Engineer: The target is the cytochrome b5 heme-binding domain-containing protein from Mobilitalea sibirica.

Target sequence: MSHILNETQTKEAQLQVFTPQELAYYDGTEGKPIYVAVNNVVYDLSAAPAWVGGLHNGLIAGQDLTAQFRGCHQGVMDRLLKYPQAGFLRSEDI

Starting nanobody, numbered sequentially along the chain: QVQLQESGGGLVQAGGSLRLSCAASGSISSDSPMGWYRQAPGKQREFVAISYKGRTSYAGSVKGRFTISRDNAKNTVYLQMNSLEPEDTAVYYCNVMQGGSSYWGQGTQVTVSA

Predicted starting complex, target first:
């Protein structure tokens, strides 16, 4: 039930499966949206004040941040879950 | 492979300044994030500053005192540290993120005496 916001949000009507390369586009530079992936879920952080410019405390938008979130305090993960899901991350075939 | 060499650490009195440098060897994309972290005795390594695609971000404890800058032609990142406090005492590490990997330098000691 990750779509509770879709009915009121035009951009969130569709979920996408991202490769790492596609996700990298959404790094908050040049007006681009701010997306991050944690545990294969892509979150839209574009409304998060702490992520303006695509950077937050050494974390960089447009990336899989699962390793960086491992070992974080529980409050950090709870804050992430408040933001809309944009889709899911999958590995690019090599 | 990326190898990182930090320099510029040392002993300084509170209120003083230091400038750290980190030169990267090997092929580094100008789009790869480069930054600084630090580890004080008995503490976990913590974020200090990062530079990515012309943007910067700082830990709250160093905002207004530290400035990161980057020279992409030299594959070098700098950390200007002003108004140093004893709590800034730590080993400072350079980091670059490229190709899905993080690369770290060996660190440079900064010691701020009261």
């Amino acid at each position: 039930m990750s779509h509770i916001l879709n009915e009121t949000q035009t951009k969130e009507a569709q979920l996408q499966v991202f490769t790492p390369q596609e996700l990298a586009y959404y790094d908050g530079t040049e007006g681009k949206p701010i997306y991050v992936a944690v545990n294969n879920v892509v979150y839209d952080l574009s409304a998060a004040p702490a992520w303006v410019g695509g950077l937050h405390n050494g974390l960089i938008a447009g990336q899989d941040l699962t390793a960086q979130f491992r070992g974080c305090h529980q409050g950090v993960m709870d804050r992430l879950l408040k933001y809309p899901q944009a889709g899911f991350l999958r590995s690019e075939d090599i | 492979q990326v190898q990182l060499q930090e320099s510029g650490g040392g002993l300084v009195q509170a209120g003083g300044s230091l400038r750290l440098s980190c030169a990267a060897s090997g092929s580094i994309s100008s789009d790869s994030p480069m930054g600084w972290y630090r580890q004080a005795p008995g503490k976990q390594r913590e974020f200090v500053a990062i530079s990515y695609k012309g943007r910067t971000s700082y830990a709250g404890s160093v905002k207004g005192r530290f400035t990161i800058s980057r020279d992409n032609a030299k594959n070098t990142v700098y950390l200007q540290m002003n108004s140093l406090e004893p709590e800034d005492t730590a080993v400072y590490y350079c980091n670059v993120m490229q190709g899905g990997s993080s690369y770290w330098g060996q660190g440079t000691q900064v010691t701020v005496s009261a």

Analyst: All structures and binding effects here are computed, and none are measured.

Engineer: The first step is I50T, in the binder's CDR2. What happens?

Analyst: It is predicted to be harmful, so the starting design remains the parent. Threonine is smaller and more polar than isoleucine, but neither version has a reliable pose, so contacts cannot explain the loss.

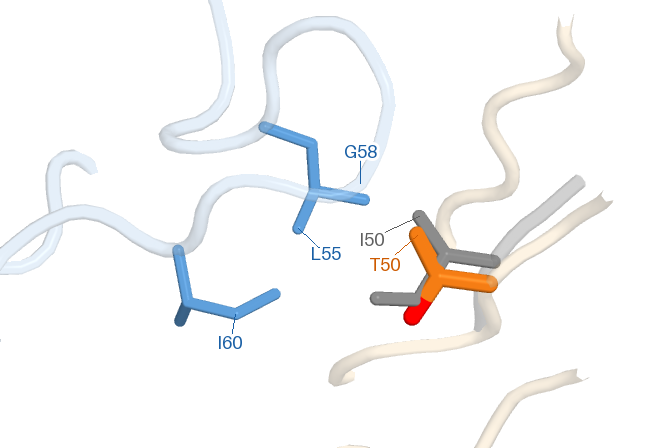
I50T near target Leu55, Gly58 and Ile60, with the old side chain gray, the new one orange and target residues blue. Throughout, dashed lines are the polar contacts of just the one model drawn; some don't hold up in repeat predictions, and the text doesn't count them.

Engineer: What about Y52P, in the same loop?

Analyst: The modelled interaction gets weaker, and Tyr52 stays. Proline removes an aromatic ring and constrains the backbone, though with both poses uncertain, the cause is unclear.

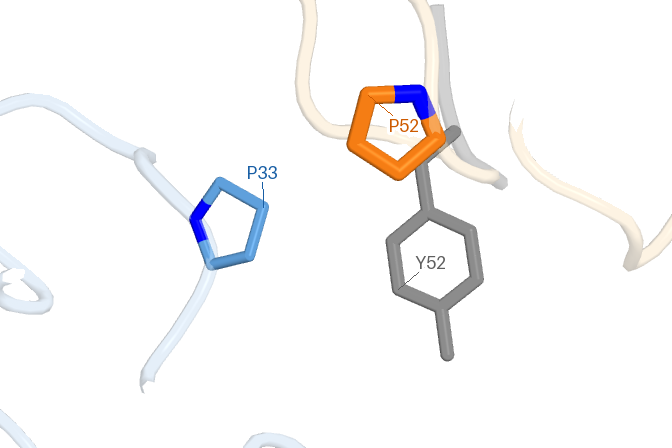
Y52P near target Pro33, with the old binder laid onto the new pose.

Engineer: And P33G, in CDR1?

Analyst: That swap is predicted to be helpful and gives us a new parent. The binder now has a credible pose, with its Gly33 just grazing target Ile60. With so little direct contact, the benefit may come from freeing the loop or clearing space.

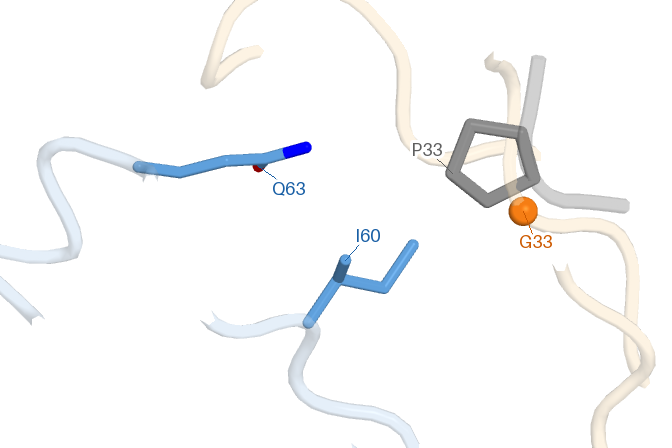
P33G with target Ile60 and Gln63.

Engineer: How does G100T fare in CDR3?

Analyst: It is predicted to be damaging and is dropped. Binder Gly100 brushes target Gln63, Asp64 and Gln68, while threonine brushes only Asp64. Binder Met97 gains contact with target Ile60, but the design still loses ground, perhaps because the loop needs glycine's flexibility.

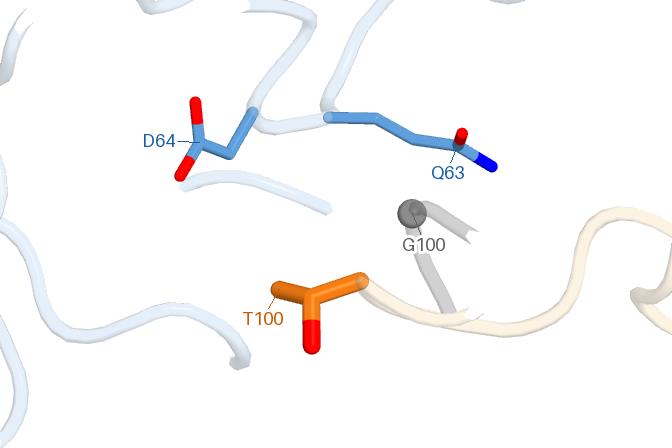
G100T with target Gln63 and Asp64.

Engineer: Back in CDR2, what does R55H do?

Analyst: The modelled interaction gets much weaker, so Arg55 stays. The binder's arginine rests against target Thr29 and Gly53, whereas the histidine variant has no dependable pose. The shorter side chain may not reach those residues.

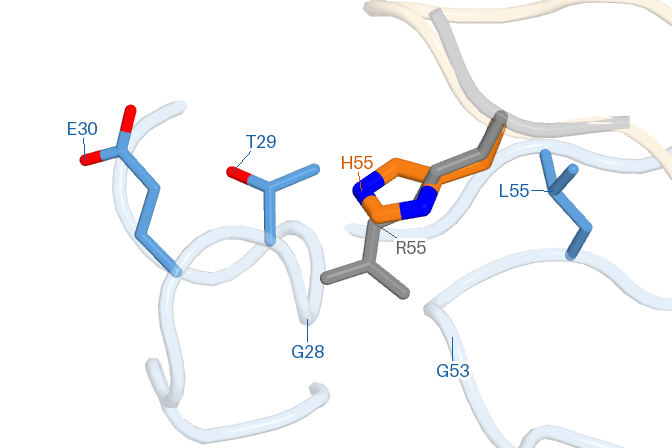
R55H laid onto the parent's pose, with target Gly28, Thr29, Glu30, Gly53 and Leu55.

Engineer: Next is Y52I.

Analyst: This is predicted to be very harmful, and the parent stands. Binder Tyr52 hydrogen-bonds to target Asp27 and lies against Asp27, Leu55 and Ile60. Isoleucine cannot form that side-chain bond, which may be why the pose becomes uncertain.

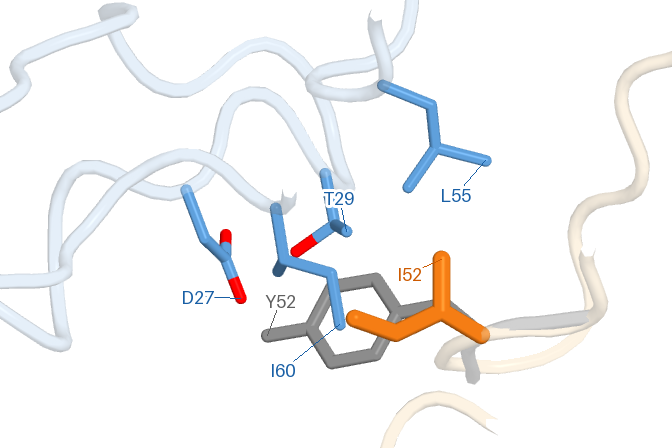
Y52I laid onto the parent's pose, with target Asp27, Thr29, Leu55 and Ile60.

Engineer: And Y52H?

Analyst: It is predicted to be harmful too, so it is set aside. Histidine can hydrogen-bond, yet no reliable pose emerges. It may be too short to span target Asp27, Leu55 and Ile60 as tyrosine does.

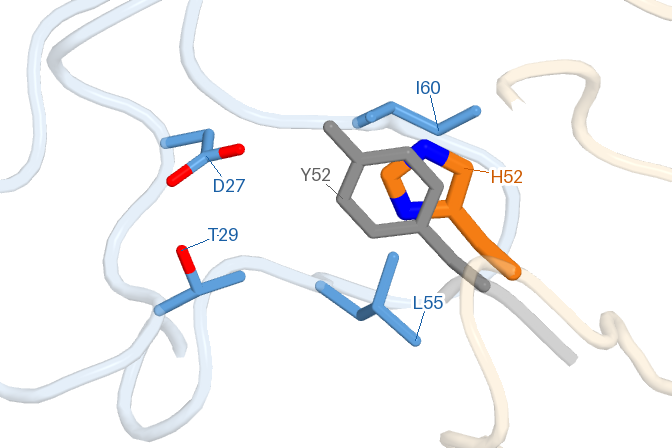
Y52H with target Asp27, Thr29, Leu55 and Ile60.

Engineer: What about K53H, next door?

Analyst: The modelled interaction weakens sharply, and Lys53 is kept. That binder lysine forms a salt bridge with target Asp27. Histidine is shorter and mostly neutral, so losing the charge pair probably explains why the binder no longer settles.

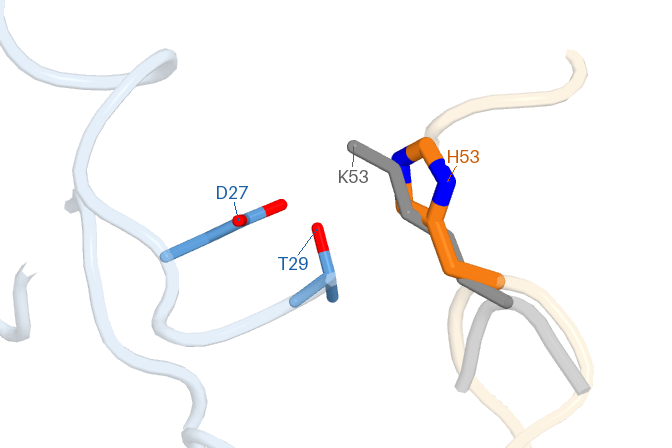
K53H with target Asp27 and Thr29.

Engineer: How does Y52R turn out?

Analyst: It is predicted to be advantageous, and this becomes the parent. Binder Arg52 trades tyrosine's hydrogen bond to target Asp27 for a salt bridge, still leaning on Asp27 and Ile60 but giving up Leu55. Binder Met97 also settles against Ile60. A long, positive side chain seems to suit an acid lying beside a hydrophobic patch.

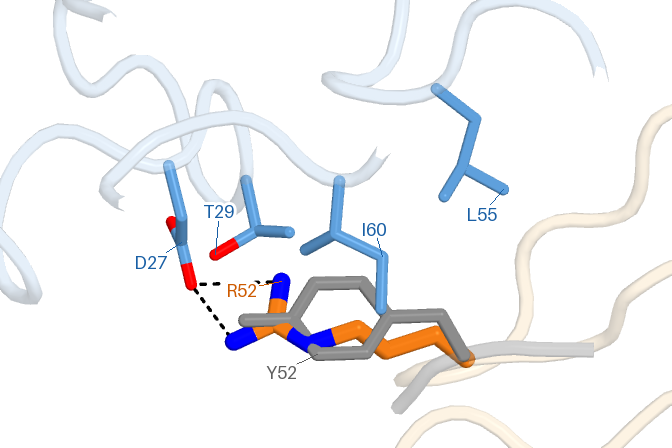
Y52R with target Asp27, Thr29, Leu55 and Ile60.

Engineer: Further along CDR2, what does S57G do?

Analyst: The modelled interaction gets far weaker, so the swap is dropped. Binder Ser57 touches target Leu55 and hydrogen-bonds to the backbone of target Asn57. Glycine removes the side chain and loosens the chain, and either could account for the pose turning unreliable.

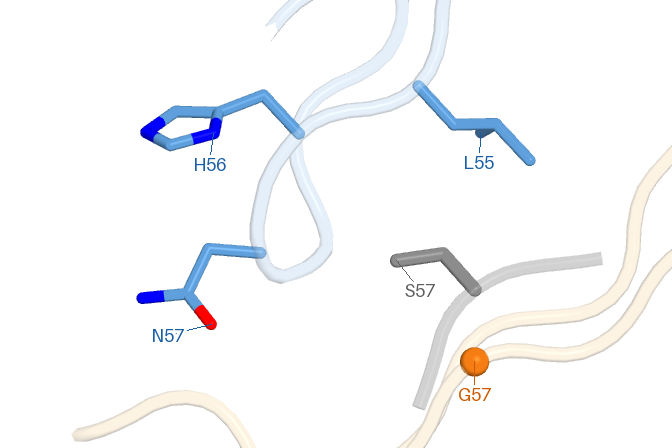
S57G with target Leu55, His56 and Asn57.

Engineer: And S57A?

Analyst: That is predicted to be severely damaging, and the binder keeps Ser57. Alanine lacks only serine's hydroxyl, yet it also leaves no convincing pose. This suggests that the hydrogen bond to the target's backbone matters.

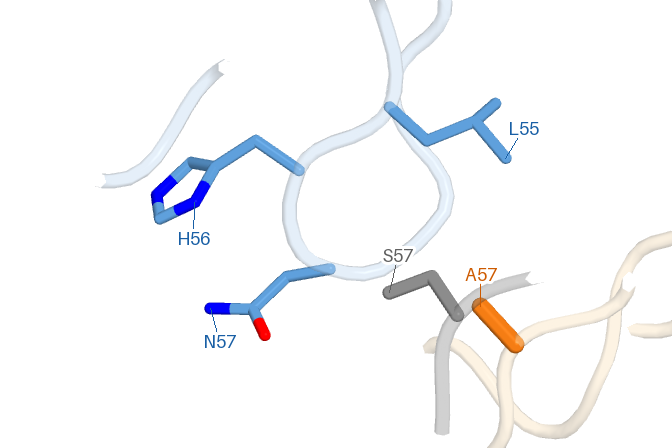
S57A with target Leu55, His56 and Asn57.

Engineer: What happens with R52K?

Analyst: It is predicted to be very harmful, so Arg52 remains. Lysine keeps the charge, but the pose is no longer dependable. Arginine's longer reach and flat tip may be what let it pair with target Asp27 while resting on Ile60.

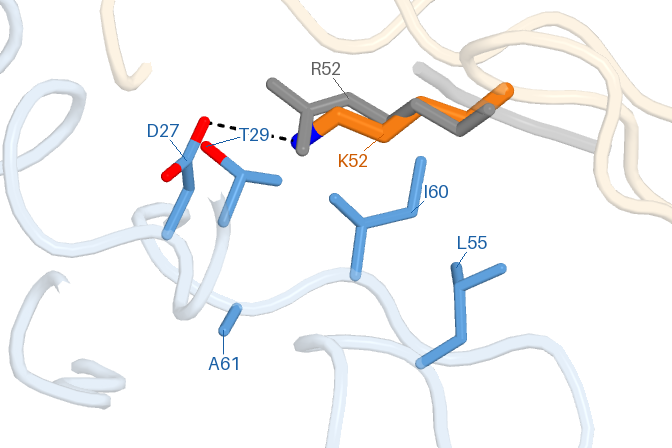
R52K with target Asp27, Thr29, Leu55, Ile60 and Ala61.

Engineer: Now S57R.

Analyst: The modelled interaction becomes much weaker, and the parent is unchanged. Arginine can donate hydrogen bonds, but the variant has no trustworthy pose. It is probably too long for the spot where serine meets target Leu55 and the Asn57 backbone.

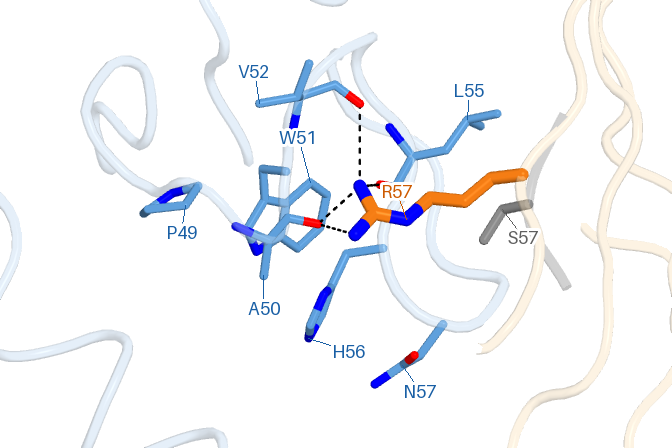
S57R with target Pro49, Ala50, Trp51, Val52, Leu55, His56 and Asn57.

Engineer: What does G33S do in CDR1?

Analyst: It is predicted to be highly damaging, so Gly33 stays. The binder's glycine only skims target Ile60, yet serine unsettles the pose. Since proline also does worse here, the position may need empty space or a backbone shape that favors glycine.

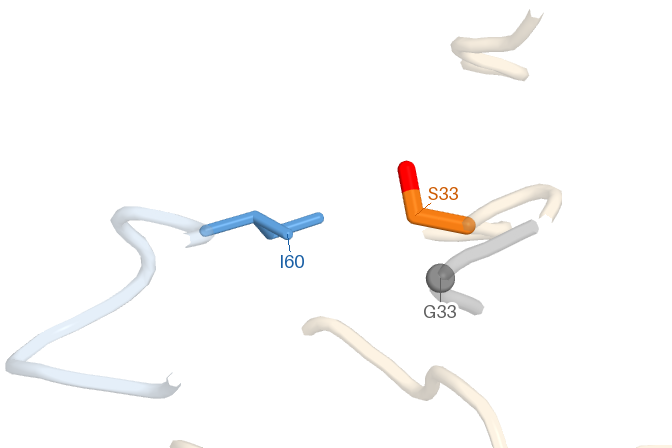
G33S with target Ile60.

Engineer: And M97Y, in CDR3?

Analyst: The modelled interaction weakens greatly, and the swap is discarded. Binder Met97 lays a flexible, hydrophobic chain against target Ile60. Tyrosine gives no reliable pose, possibly because its rigid ring cannot fit the same space.

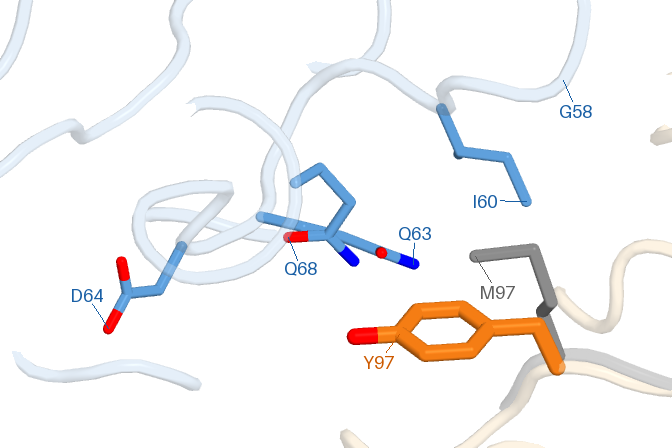
M97Y laid onto the parent's pose, with target Gly58, Ile60, Gln63, Asp64 and Gln68.

Engineer: How about K53A?

Analyst: This is predicted to be very harmful, so the lysine is retained. In this parent, binder Lys53 pairs with target Asp27 and touches Thr29, though it sits near the like charge of target Lys32. Alanine removes any repulsion but leaves the pose uncertain, so the favorable contacts appear to matter more.

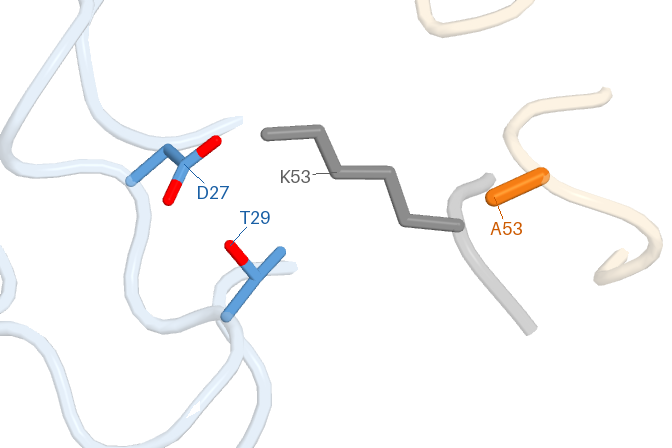
K53A with target Asp27 and Thr29.

Engineer: What comes of S57N?

Analyst: The modelled interaction gets stronger, making this the new parent. Binder Asn57 keeps serine's contact with target Leu55 and its hydrogen bond to the target's Asn57 backbone. It adds contact with His56 and a hydrogen bond to the Gly58 backbone, while binder Arg52 now reaches target Leu55. A compact amide, able both to donate and to accept, seems well matched to this exposed backbone.

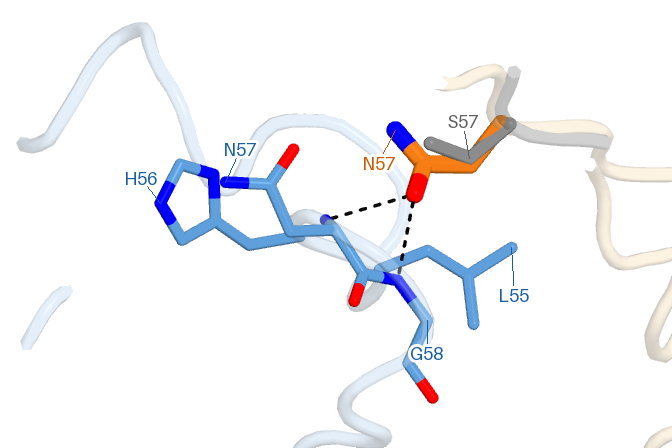
S57N with target Leu55, His56, Asn57 and Gly58.

Engineer: And R55Y?

Analyst: It is predicted to be helpful and is carried forward. In the parent, binder Arg55 rests only on target Gly53. Tyrosine covers both Gly53 and Thr29 and hydrogen-bonds to the backbone of target Glu30. Its ring probably supplies a broad surface, with a hydroxyl that reaches further than histidine can.

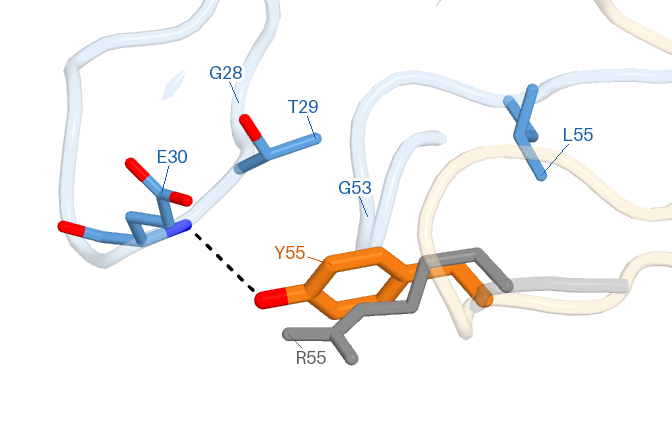
R55Y with target Gly28, Thr29, Glu30, Gly53 and Leu55.

Engineer: Which design comes out best overall?

Analyst: The one carrying P33G+Y52R+R55Y+S57N. Its predicted binding is far better than the starting design's, though the modelled interface is only moderately certain.

Final sequence: QVQLQESGGGLVQAGGSLRLSCAASGSISSDSGMGWYRQAPGKQREFVAISRKGYTNYAGSVKGRFTISRDNAKNTVYLQMNSLEPEDTAVYYCNVMQGGSSYWGQGTQVTVSA

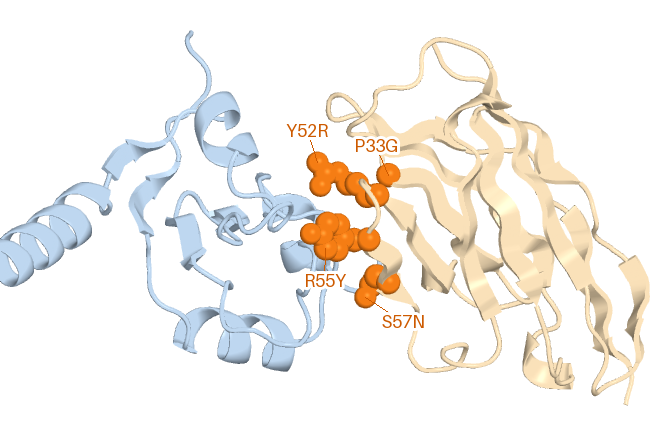
The whole final complex, with the target pale blue, the binder pale orange and the side chains that differ from the start as orange spheres.

Engineer: So what does this target want from a binder?

Analyst: The predictions favor a binder that meets the target's loops mainly through CDR2. Target Asp27 draws salt bridges from binder Arg52 and Lys53, and the lysine also hydrogen-bonds to target Thr29. Charge alone seems insufficient at position 52, where arginine does best, followed by tyrosine.

Exposed target backbone suits polar groups of the right length: binder Tyr55 for target Glu30, and binder Asn57 for target Asn57. The bond to target Gly58 is absent from the final model, so it is less certain.

Hydrophobic side chains cover the patch alongside. Binder Ile50 sits against target Leu55, Gly58 and Ile60, Met97 against target Ile60, and the untested framework Phe47 against target Asn57 and Gly58. Glycine is favored at binder positions 33 and 100.

In the binder, the predictions argue against threonine at 50, against proline, isoleucine, histidine or lysine at 52, and against removing the charge at 53. They also disfavor histidine at 55, tyrosine at 97, and anything at 57 that lacks a polar side chain or is as long as arginine.